Mutating a nanobody against a Hydrogenophilaceae RNA-binding protein

The target was an RNA-binding protein from Hydrogenophilaceae: MAALTIDSDQRRALRAQAHHLKPVVMIASKGLTPAVLAEIDRALTAHELIKIRVTGAERDIRAQYLETICDTLDCAPVQLLGNLLLVWRPNPEKRAETPRASRAKTADNNNAAAFVRRARRQALTKKRNHS

The starting nanobody, numbered sequentially along its chain, was: QWQLVESGGGLVQAGGSLRLSCTASGFTVSDYDMGWYRQTAGNEREWVAFILARGRLIYADSVKGRFTISRDNAKNTVYLQMNSLKPEDTAVYYCAAAAYGSDELSWGQGTPVTVSS

The two are predicted to dock like this:
């Protein structure tokens, strides 16, 4: 619901880590649509630190996008550089991952629930295709 | 086939509340990014609120703090609770669904909302 706050040292470290990153999401003429926001949310969950390319917008609009993204998706604005937005959101599940053997039962239960949800979705798609 | 049916629209005084419902058939709402657009005469549809398949809620700035989107998977229904309504919220509200990772939208028929001053 609100942008993540990071200090100057953390922001500098994130910029350094991001130097070689390629953009993984593009904002085009339609702007910040639900589809774009959903794609950014997925990318943040998977990668934590991402670049977003903006095409066809002036700097003021690109700055507005950065603010809106971070307020909406609870991420930190790291940098606005040309037509690129750099944003960061930690994923505690990814950071808290432990060796599989030491967490097998508890993690398998959580992963099994996620697996069942995913398999059920695929089964519904298969049924729809046969109907 | 795949259908989205909206309900709950109507006439309400400013400051009032309405709850819109969107019931899906032919697919499971939790498998899709689901939400609401609205449209005033002579304008393009604008998005209002979405609940992503993974559960994250997103809101347009104009409705943050006033509108709440939710999902009832047992009823295969998405809701938009609209509080503190303003005359500028007057529009036809459309339910929309997008497949996970897709930019194609499926639409309902629309439900009109009128907020009088």
């Amino acid at each position: 619901m609100a942008a993540l706050t990071i200090d100057s040292d953390q922001r500098r470290a994130l910029r350094a880590q991001a130097h070689h990153l390629k953009p993984v999401v593009m904002i085009a003429s339609k702007g910040l649509t639900p589809a774009v926001l959903a794609e950014i949310d997925r990318a943040l969950t998977a990668h934590e630190l991402i670049k977003i390319r903006v095409t066809g917008a002036e700097r003021d609009i690109r700055a507005q996008y950065l603010e809106t993204i971070c307020d909406t998706l609870d991420c930190a604005p790291v940098q606005l550089l040309g037509n690129l937005l750099l944003v960061w959101r930690p994923n505690p599940e990814k950071r808290a991952e432990t060796p599989r053997a030491s967490r097998a039962k508890t993690a398998d239960n959580n992963n099994a629930a996620a697996f069942v949800r995913r398999a059920r979705r695929q089964a519904l798609t298969k049924k729809r295709n046969h109907s | 086939q795949w259908q989205l049916v909206e309900s709950g629209g109507g006439l309400v005084q400013a400051g009032g509340s309405l709850r819109l419902s969107c019931t899906a058939s032919g697919f499971t709402v939790s498998d899709y990014d689901m939400g609401w657009y609205r449209q005033t005469a002579g304008n393009e549809r604008e998005w209002v609120a979405f609940i992503l398949a993974r559960g994250r809620l997103i809101y347009a700035d104009s409705v943050k703090g006033r509108f709440t989107i939710s999902r009832d998977n047992a009823k295969n229904t998405v809701y938009l609770q609209m509080n503190s309504l303003k005359p500028e919220d007057t529009a036809v509200y459309y339910c929309a669904a997008a497949a996970y990772g897709s930019d194609e939208l499926s639409w309902g028929q629309g439900t009109p909302v009128t907020v009088s001053s």

Every structure here was predicted, and every binding outcome was inferred from those structures, not measured.

The first candidate put valine in place of Ile58, in the nanobody's CDR2 loop, and ranked worse than the starting design, which remained the template. Neither had a reliable position on the target, so contacts could not explain the loss.

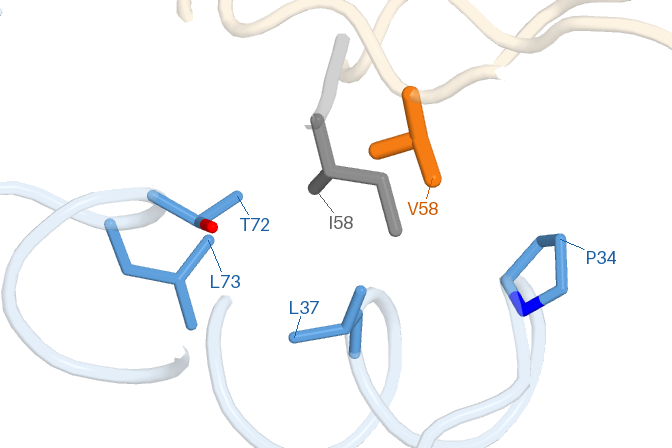
Valine in place of Ile58 near target Pro34, Leu37, Thr72 and Leu73, with the old side chain gray, the new one orange and target residues blue. Throughout, dashed lines are the polar contacts of just the one model drawn; the text follows the consensus of the predictions, so the two can differ.

The second candidate carried tyrosine in place of Thr28, tryptophan in place of Ser30 and isoleucine in place of Asp33 in CDR1, with aspartate in place of Arg54 in CDR2. Predicted affinity decreased. Despite the added aromatic and hydrophobic surface, no dependable binding mode emerged.

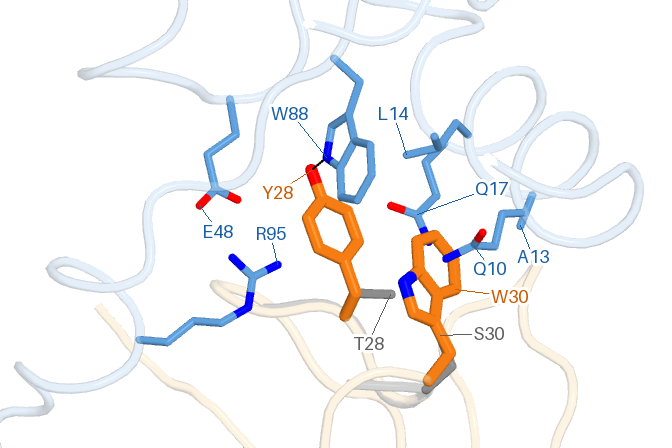
Tyrosine in place of Thr28 and tryptophan in place of Ser30 near target Leu14, Gln17 and Trp88, with the template overlaid.

Next came glutamine in place of Gly26 in CDR1, tryptophan in place of Phe50 and asparagine in place of Arg54 in CDR2, and phenylalanine in place of Tyr100 in CDR3. The predicted effect was negative, and the complex was again too uncertain to interpret.

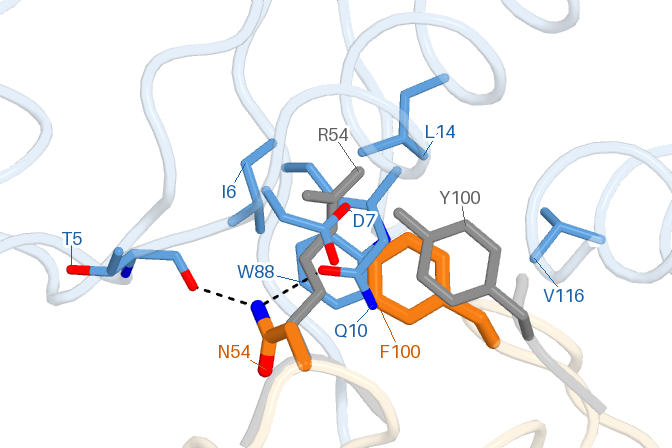
Phenylalanine in place of Tyr100 and asparagine in place of Arg54 near target Ile6, Gln10 and Trp88, with the template overlaid.

Leucine in place of Ala98, in CDR3, gave a large predicted gain. The nanobody now took up a defined position, with Leu98 against Pro34 and Ala35 of a target helix. Leucine reaches farther than alanine and probably supplied a hydrophobic anchor on these small nonpolar residues. This candidate became the template.

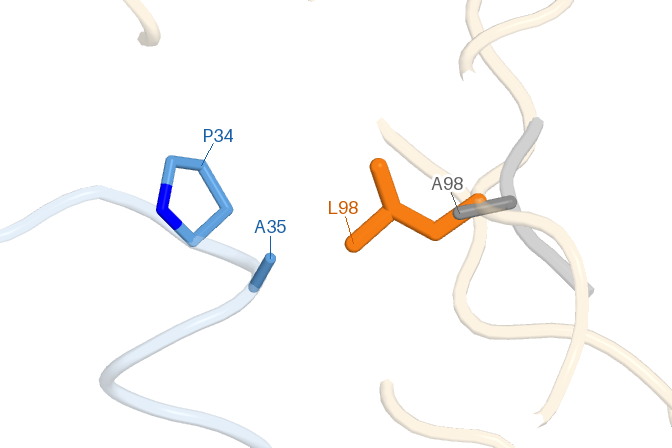
Leucine in place of Ala98 beside target Pro34 and Ala35.

Serine in place of Arg54 left predicted affinity about the same, and the template stood. The arginine had formed a salt bridge with target Asp41 and had hydrogen-bonded and packed against target Thr45, but it also lay near the target's positive Arg89. Serine simply hydrogen-bonded to Asp41. Relief of charge repulsion may have balanced the lost contacts.

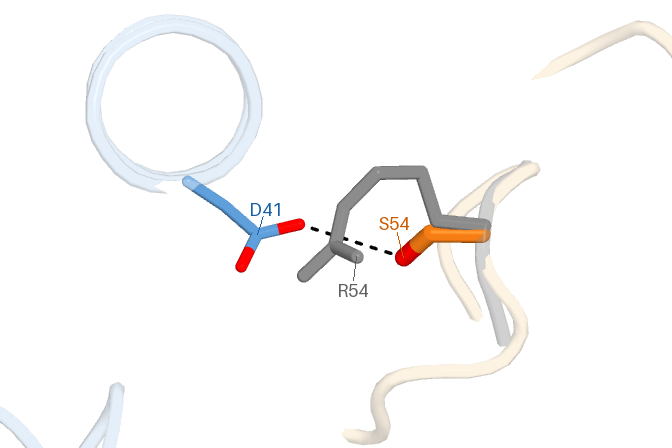
Serine in place of Arg54 beside target Asp41, with the template overlaid.

Serine in place of Arg54 was then combined with isoleucine in place of Val29 in CDR1 and, in CDR3, asparagine in place of Tyr100 and arginine in place of Glu104. Predicted affinity increased. Whereas Tyr100 had made no lasting contact, Asn100 lay against target Arg42 and hydrogen-bonded to it, a natural pairing for an amide and a guanidinium group. Ser54 again bonded to target Asp41, while positions 29 and 104 had no steady partner before or after. The nanobody also shifted, and no single mutation could be credited. All four entered the template.

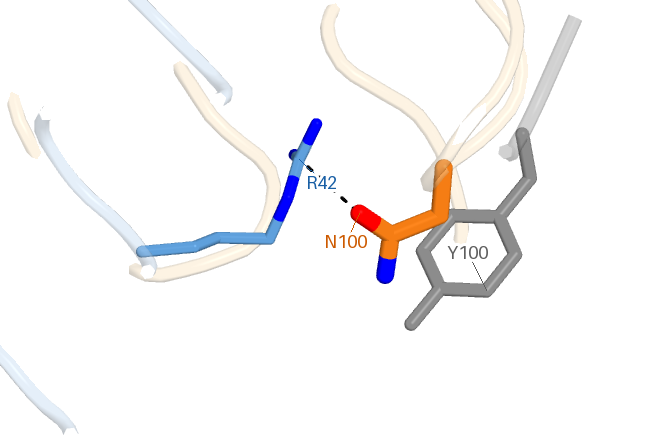
Asparagine in place of Tyr100 beside target Arg42.

With methionine in place of Ile58, the predicted effect was neutral. Isoleucine had rested on target Leu37 and Thr72. The longer methionine also reached target Pro34 and Leu73, and the nanobody's Tyr37 met Pro34. However, its Ser54 lost the bond to target Asp41, and its Arg56 lost both packing and a backbone hydrogen bond at target Leu73. These changes apparently cancelled, and isoleucine stayed.

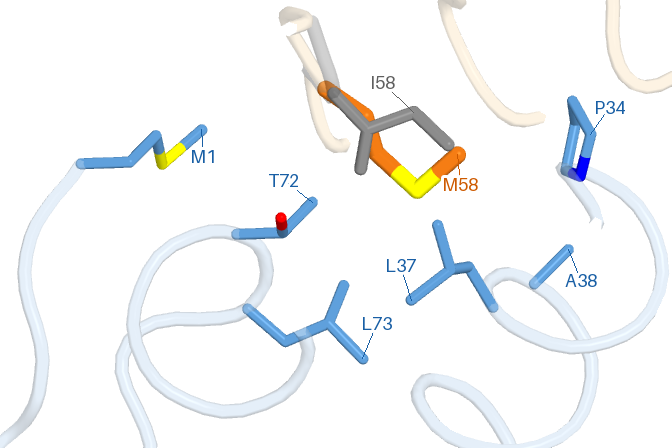
Methionine in place of Ile58 among target Pro34, Leu37, Thr72 and Leu73.

A candidate with methionine in place of Asp33, valine in place of Ile58, tyrosine in place of Asn100 and asparagine in place of Gly101 was disfavored by the calculation. Met33 traded a salt bridge with target Arg42 for packing against target Pro34 and Ala38. Tyr100 still lay against Arg42 but lacked the hydrogen bond, and position 101 lost its faint contact there. Val58 kept isoleucine's partners. A looser hold on Arg42 may have mattered, but several mutations and a shift of the nanobody left the cause open.

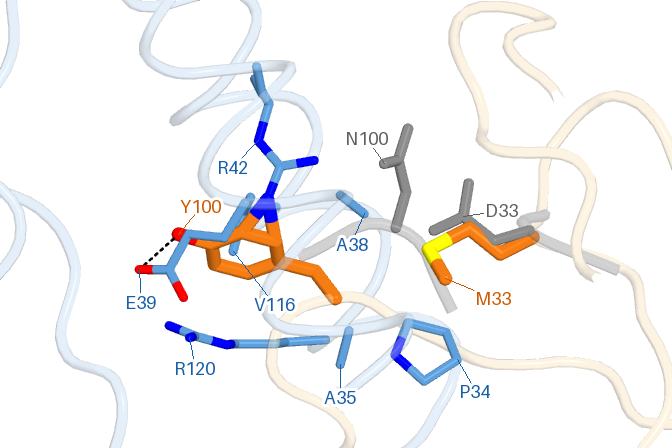
Tyrosine in place of Asn100 and methionine in place of Asp33 near target Pro34, Ala38 and Arg42, with the template overlaid.

Isoleucine in place of Asp33, tried alone, brought a predicted loss. The salt bridge with target Arg42 gave way to a glancing contact with target Ala38, the nanobody moved, and its Leu98 came off target Ala35. The β-branched side chain seemingly packed too poorly to repay the lost charge pair.

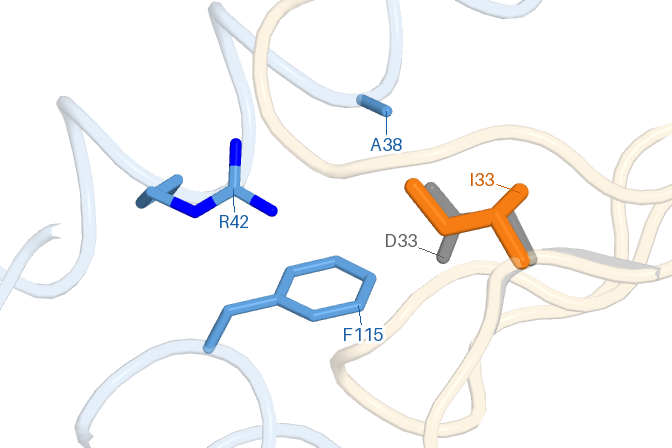
Isoleucine in place of Asp33 near target Ala38 and Arg42, with the template overlaid.

Another candidate had valine in place of Ile29, isoleucine in place of Ala53, tyrosine in place of Asn100 and threonine in place of Ser102. It ranked about level with the template and was not adopted. Positions 29 and 53 had no stable contacts in either form, position 100 lost its hold on target Arg42, and position 102 no longer brushed target Ala35. The Asn100 hydrogen bond therefore appeared dispensable, at least in this combination.

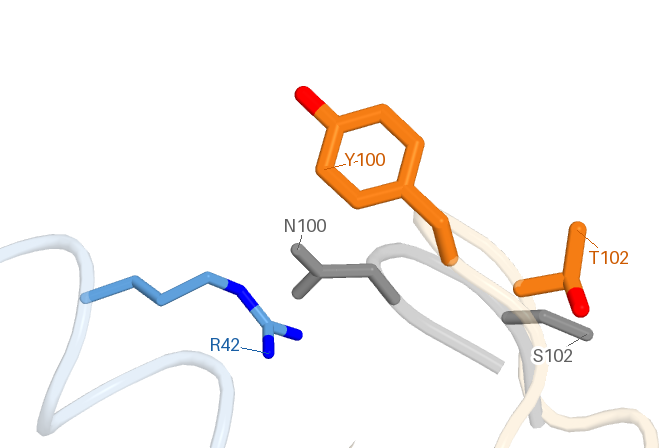
Tyrosine in place of Asn100 and threonine in place of Ser102, shown with target Arg42.

Within CDR2, phenylalanine in place of Leu52, lysine in place of Arg56, leucine in place of Ile58 and phenylalanine in place of Tyr59 together decreased predicted affinity sharply. The nanobody could no longer be placed reliably. In the template, Leu52 had packed against target Ala38 and Asp41, while Arg56 formed salt bridges with target Asp41 and Asp74 and hydrogen-bonded to the backbone of target Leu73. Lysine keeps the charge but lacks arginine's broad fan of hydrogen-bond donors. That may have contributed, as may the altered shapes at positions 52 and 58.

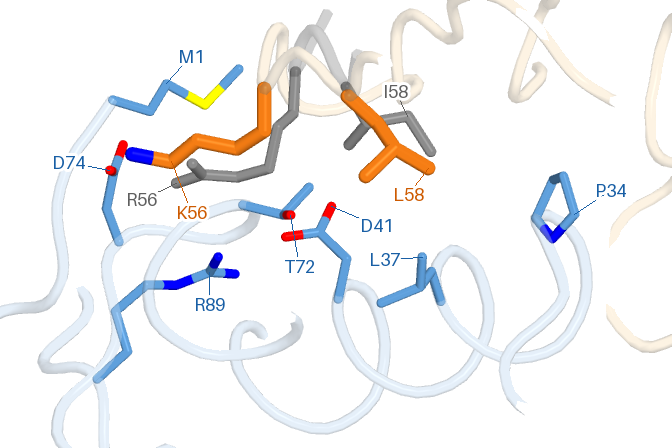
Lysine in place of Arg56 and leucine in place of Ile58 near target Leu37, Asp41, Thr72 and Asp74.

Threonine in place of Asp33, aspartate in place of Arg56, serine in place of Leu57 and isoleucine in place of Leu98 made a candidate that ranked far worse. No trustworthy complex remained. Leu57 had only grazed the target, but the other mutations removed salt bridges and reshaped the side chain covering target Pro34 and Ala35. In the template's orientation, Asp56 would also have faced target Asp41 and Asp74, probably causing repulsion.

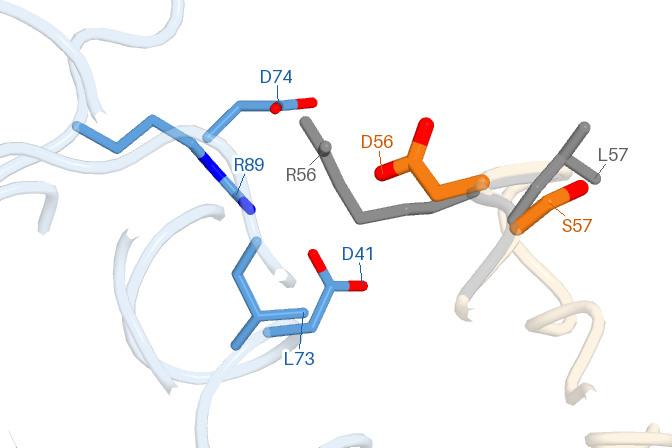
Aspartate in place of Arg56 and serine in place of Leu57, overlaid on the template's pose near target Asp41, Leu73, Asp74 and Arg89.

Histidine in place of Asp33 was favored by the calculation. The salt bridge with target Arg42 disappeared, and the ring packed against target Ala38. In the nanobody's framework, Tyr37 gained contact with target Pro34 and Trp47 hydrogen-bonded to the backbone of target Leu32, although Ser54 in CDR2 lost its bond to target Asp41. Isoleucine had removed the same charge with the opposite result, which suggested that histidine's flat, polar ring fitted this site better. His33 joined the template.

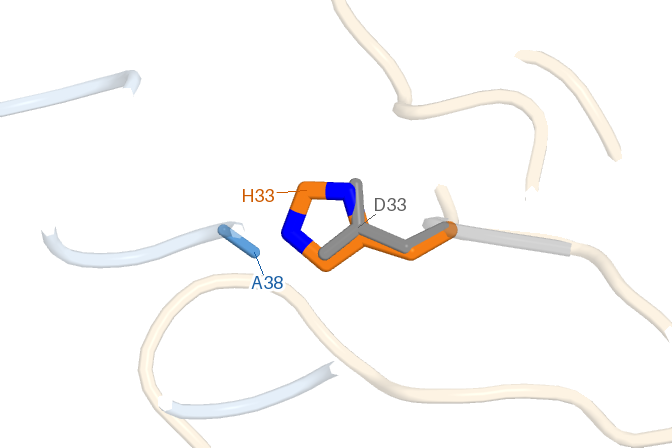
Histidine in place of Asp33 beside target Ala38, with the previous template overlaid.

Threonine in place of Leu98 had a negative predicted effect. Leucine had covered target Pro34 and Ala35, whereas the shorter, more polar threonine scarcely reached Ala35. New packing by the nanobody's Ile58 against target Pro34, and by its Asn100 against target Arg42, apparently did not compensate.

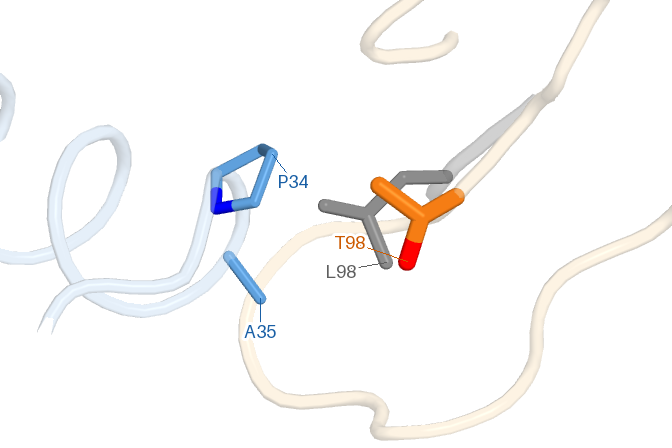
Threonine in place of Leu98 beside target Pro34 and Ala35.

The combination of valine in place of Leu52, lysine in place of Arg56, leucine in place of Ile58 and tryptophan in place of Tyr59 produced a large predicted loss. The binding mode again became uncertain. Tyr59 had only skimmed target Thr72, so the more engaged positions were likelier causes. Lys56 and Leu58 were shared with the earlier candidate mutated at these four positions, but neither was tested alone.

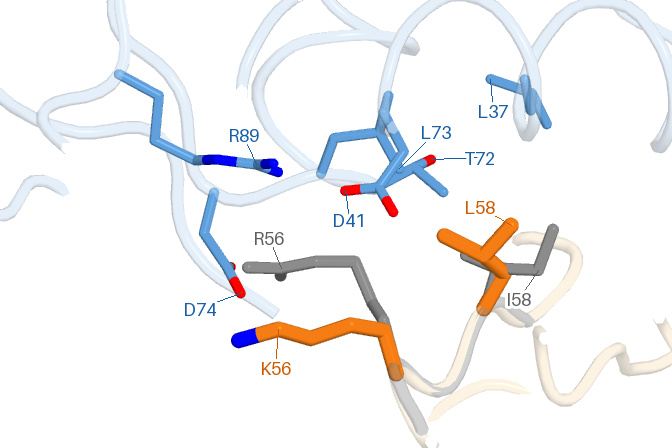
Lysine in place of Arg56 and leucine in place of Ile58, overlaid on the template's pose near target Leu37, Asp41, Thr72 and Asp74.

With glutamine in place of Arg56, serine in place of Leu98, tyrosine in place of Ser102 and valine in place of Asp103, predicted affinity decreased greatly. The nanobody had no well-defined position. Ser102 and Asp103 had made only marginal contact with target Ala35. More plausibly, the loss arose because neutral glutamine could not form salt bridges with the target aspartates and small, polar serine could not replace leucine's packing.

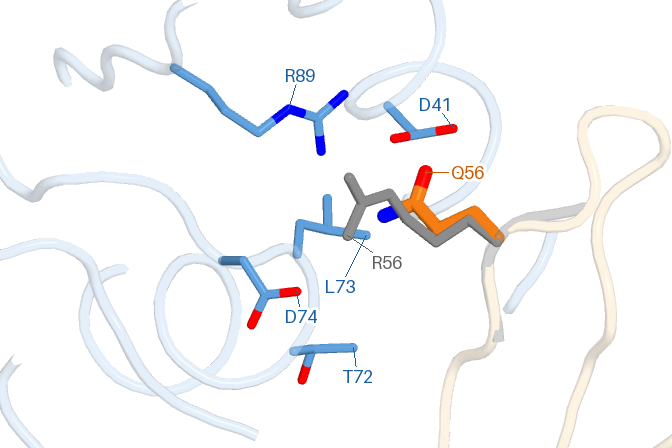
Glutamine in place of Arg56, overlaid on the template's pose near target Asp41, Leu73, Asp74 and Arg89.

The best design overall was thus the template carrying Ile29, His33, Ser54, Leu98, Asn100 and Arg104. It ranked far better than the start, and its interface was predicted with moderate confidence. Its sequence was: QWQLVESGGGLVQAGGSLRLSCTASGFTISDYHMGWYRQTAGNEREWVAFILASGRLIYADSVKGRFTISRDNAKNTVYLQMNSLKPEDTAVYYCAALANGSDRLSWGQGTPVTVSS

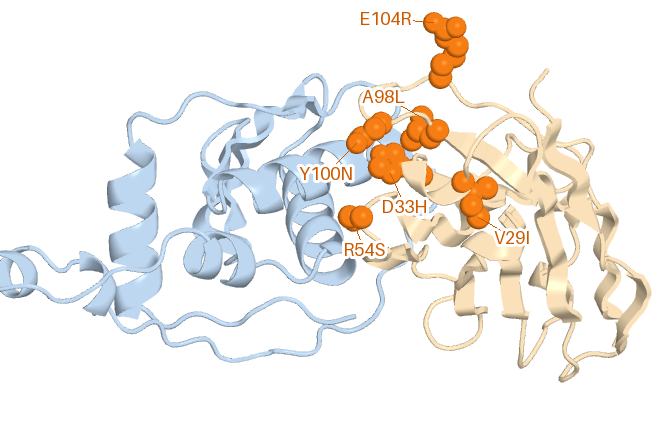
The whole final complex, with the target pale blue, the nanobody pale orange and the side chains that differ from the start as orange spheres.

The predictions favored a binder that covered the target's nonpolar helical patch and paired with the aspartates beside it. Leucine at position 98, lying on target Pro34 and Ala35, gave the clearest single predicted gain. The nanobody's aromatic Tyr37, Trp47 and Phe50 also met target Pro34, and its aliphatic Leu52 and Ile58 covered target Ala38 and Leu37, respectively. Methionine was tolerated at position 58. At position 33, a histidine ring against target Ala38 was preferred to aspartate or isoleucine. Arginine at position 56 linked target Asp41, Asp74 and the Leu73 backbone, despite the nearby target Arg89. Positions 54 and 100 appeared more permissive.

The calculation disfavored small or polar side chains at position 98 and isoleucine at position 33. Every candidate that replaced Arg56, even with lysine, showed a large predicted loss. Each also carried other mutations, so the predictions favored preserving that arginine together with its hydrophobic CDR2 neighbors.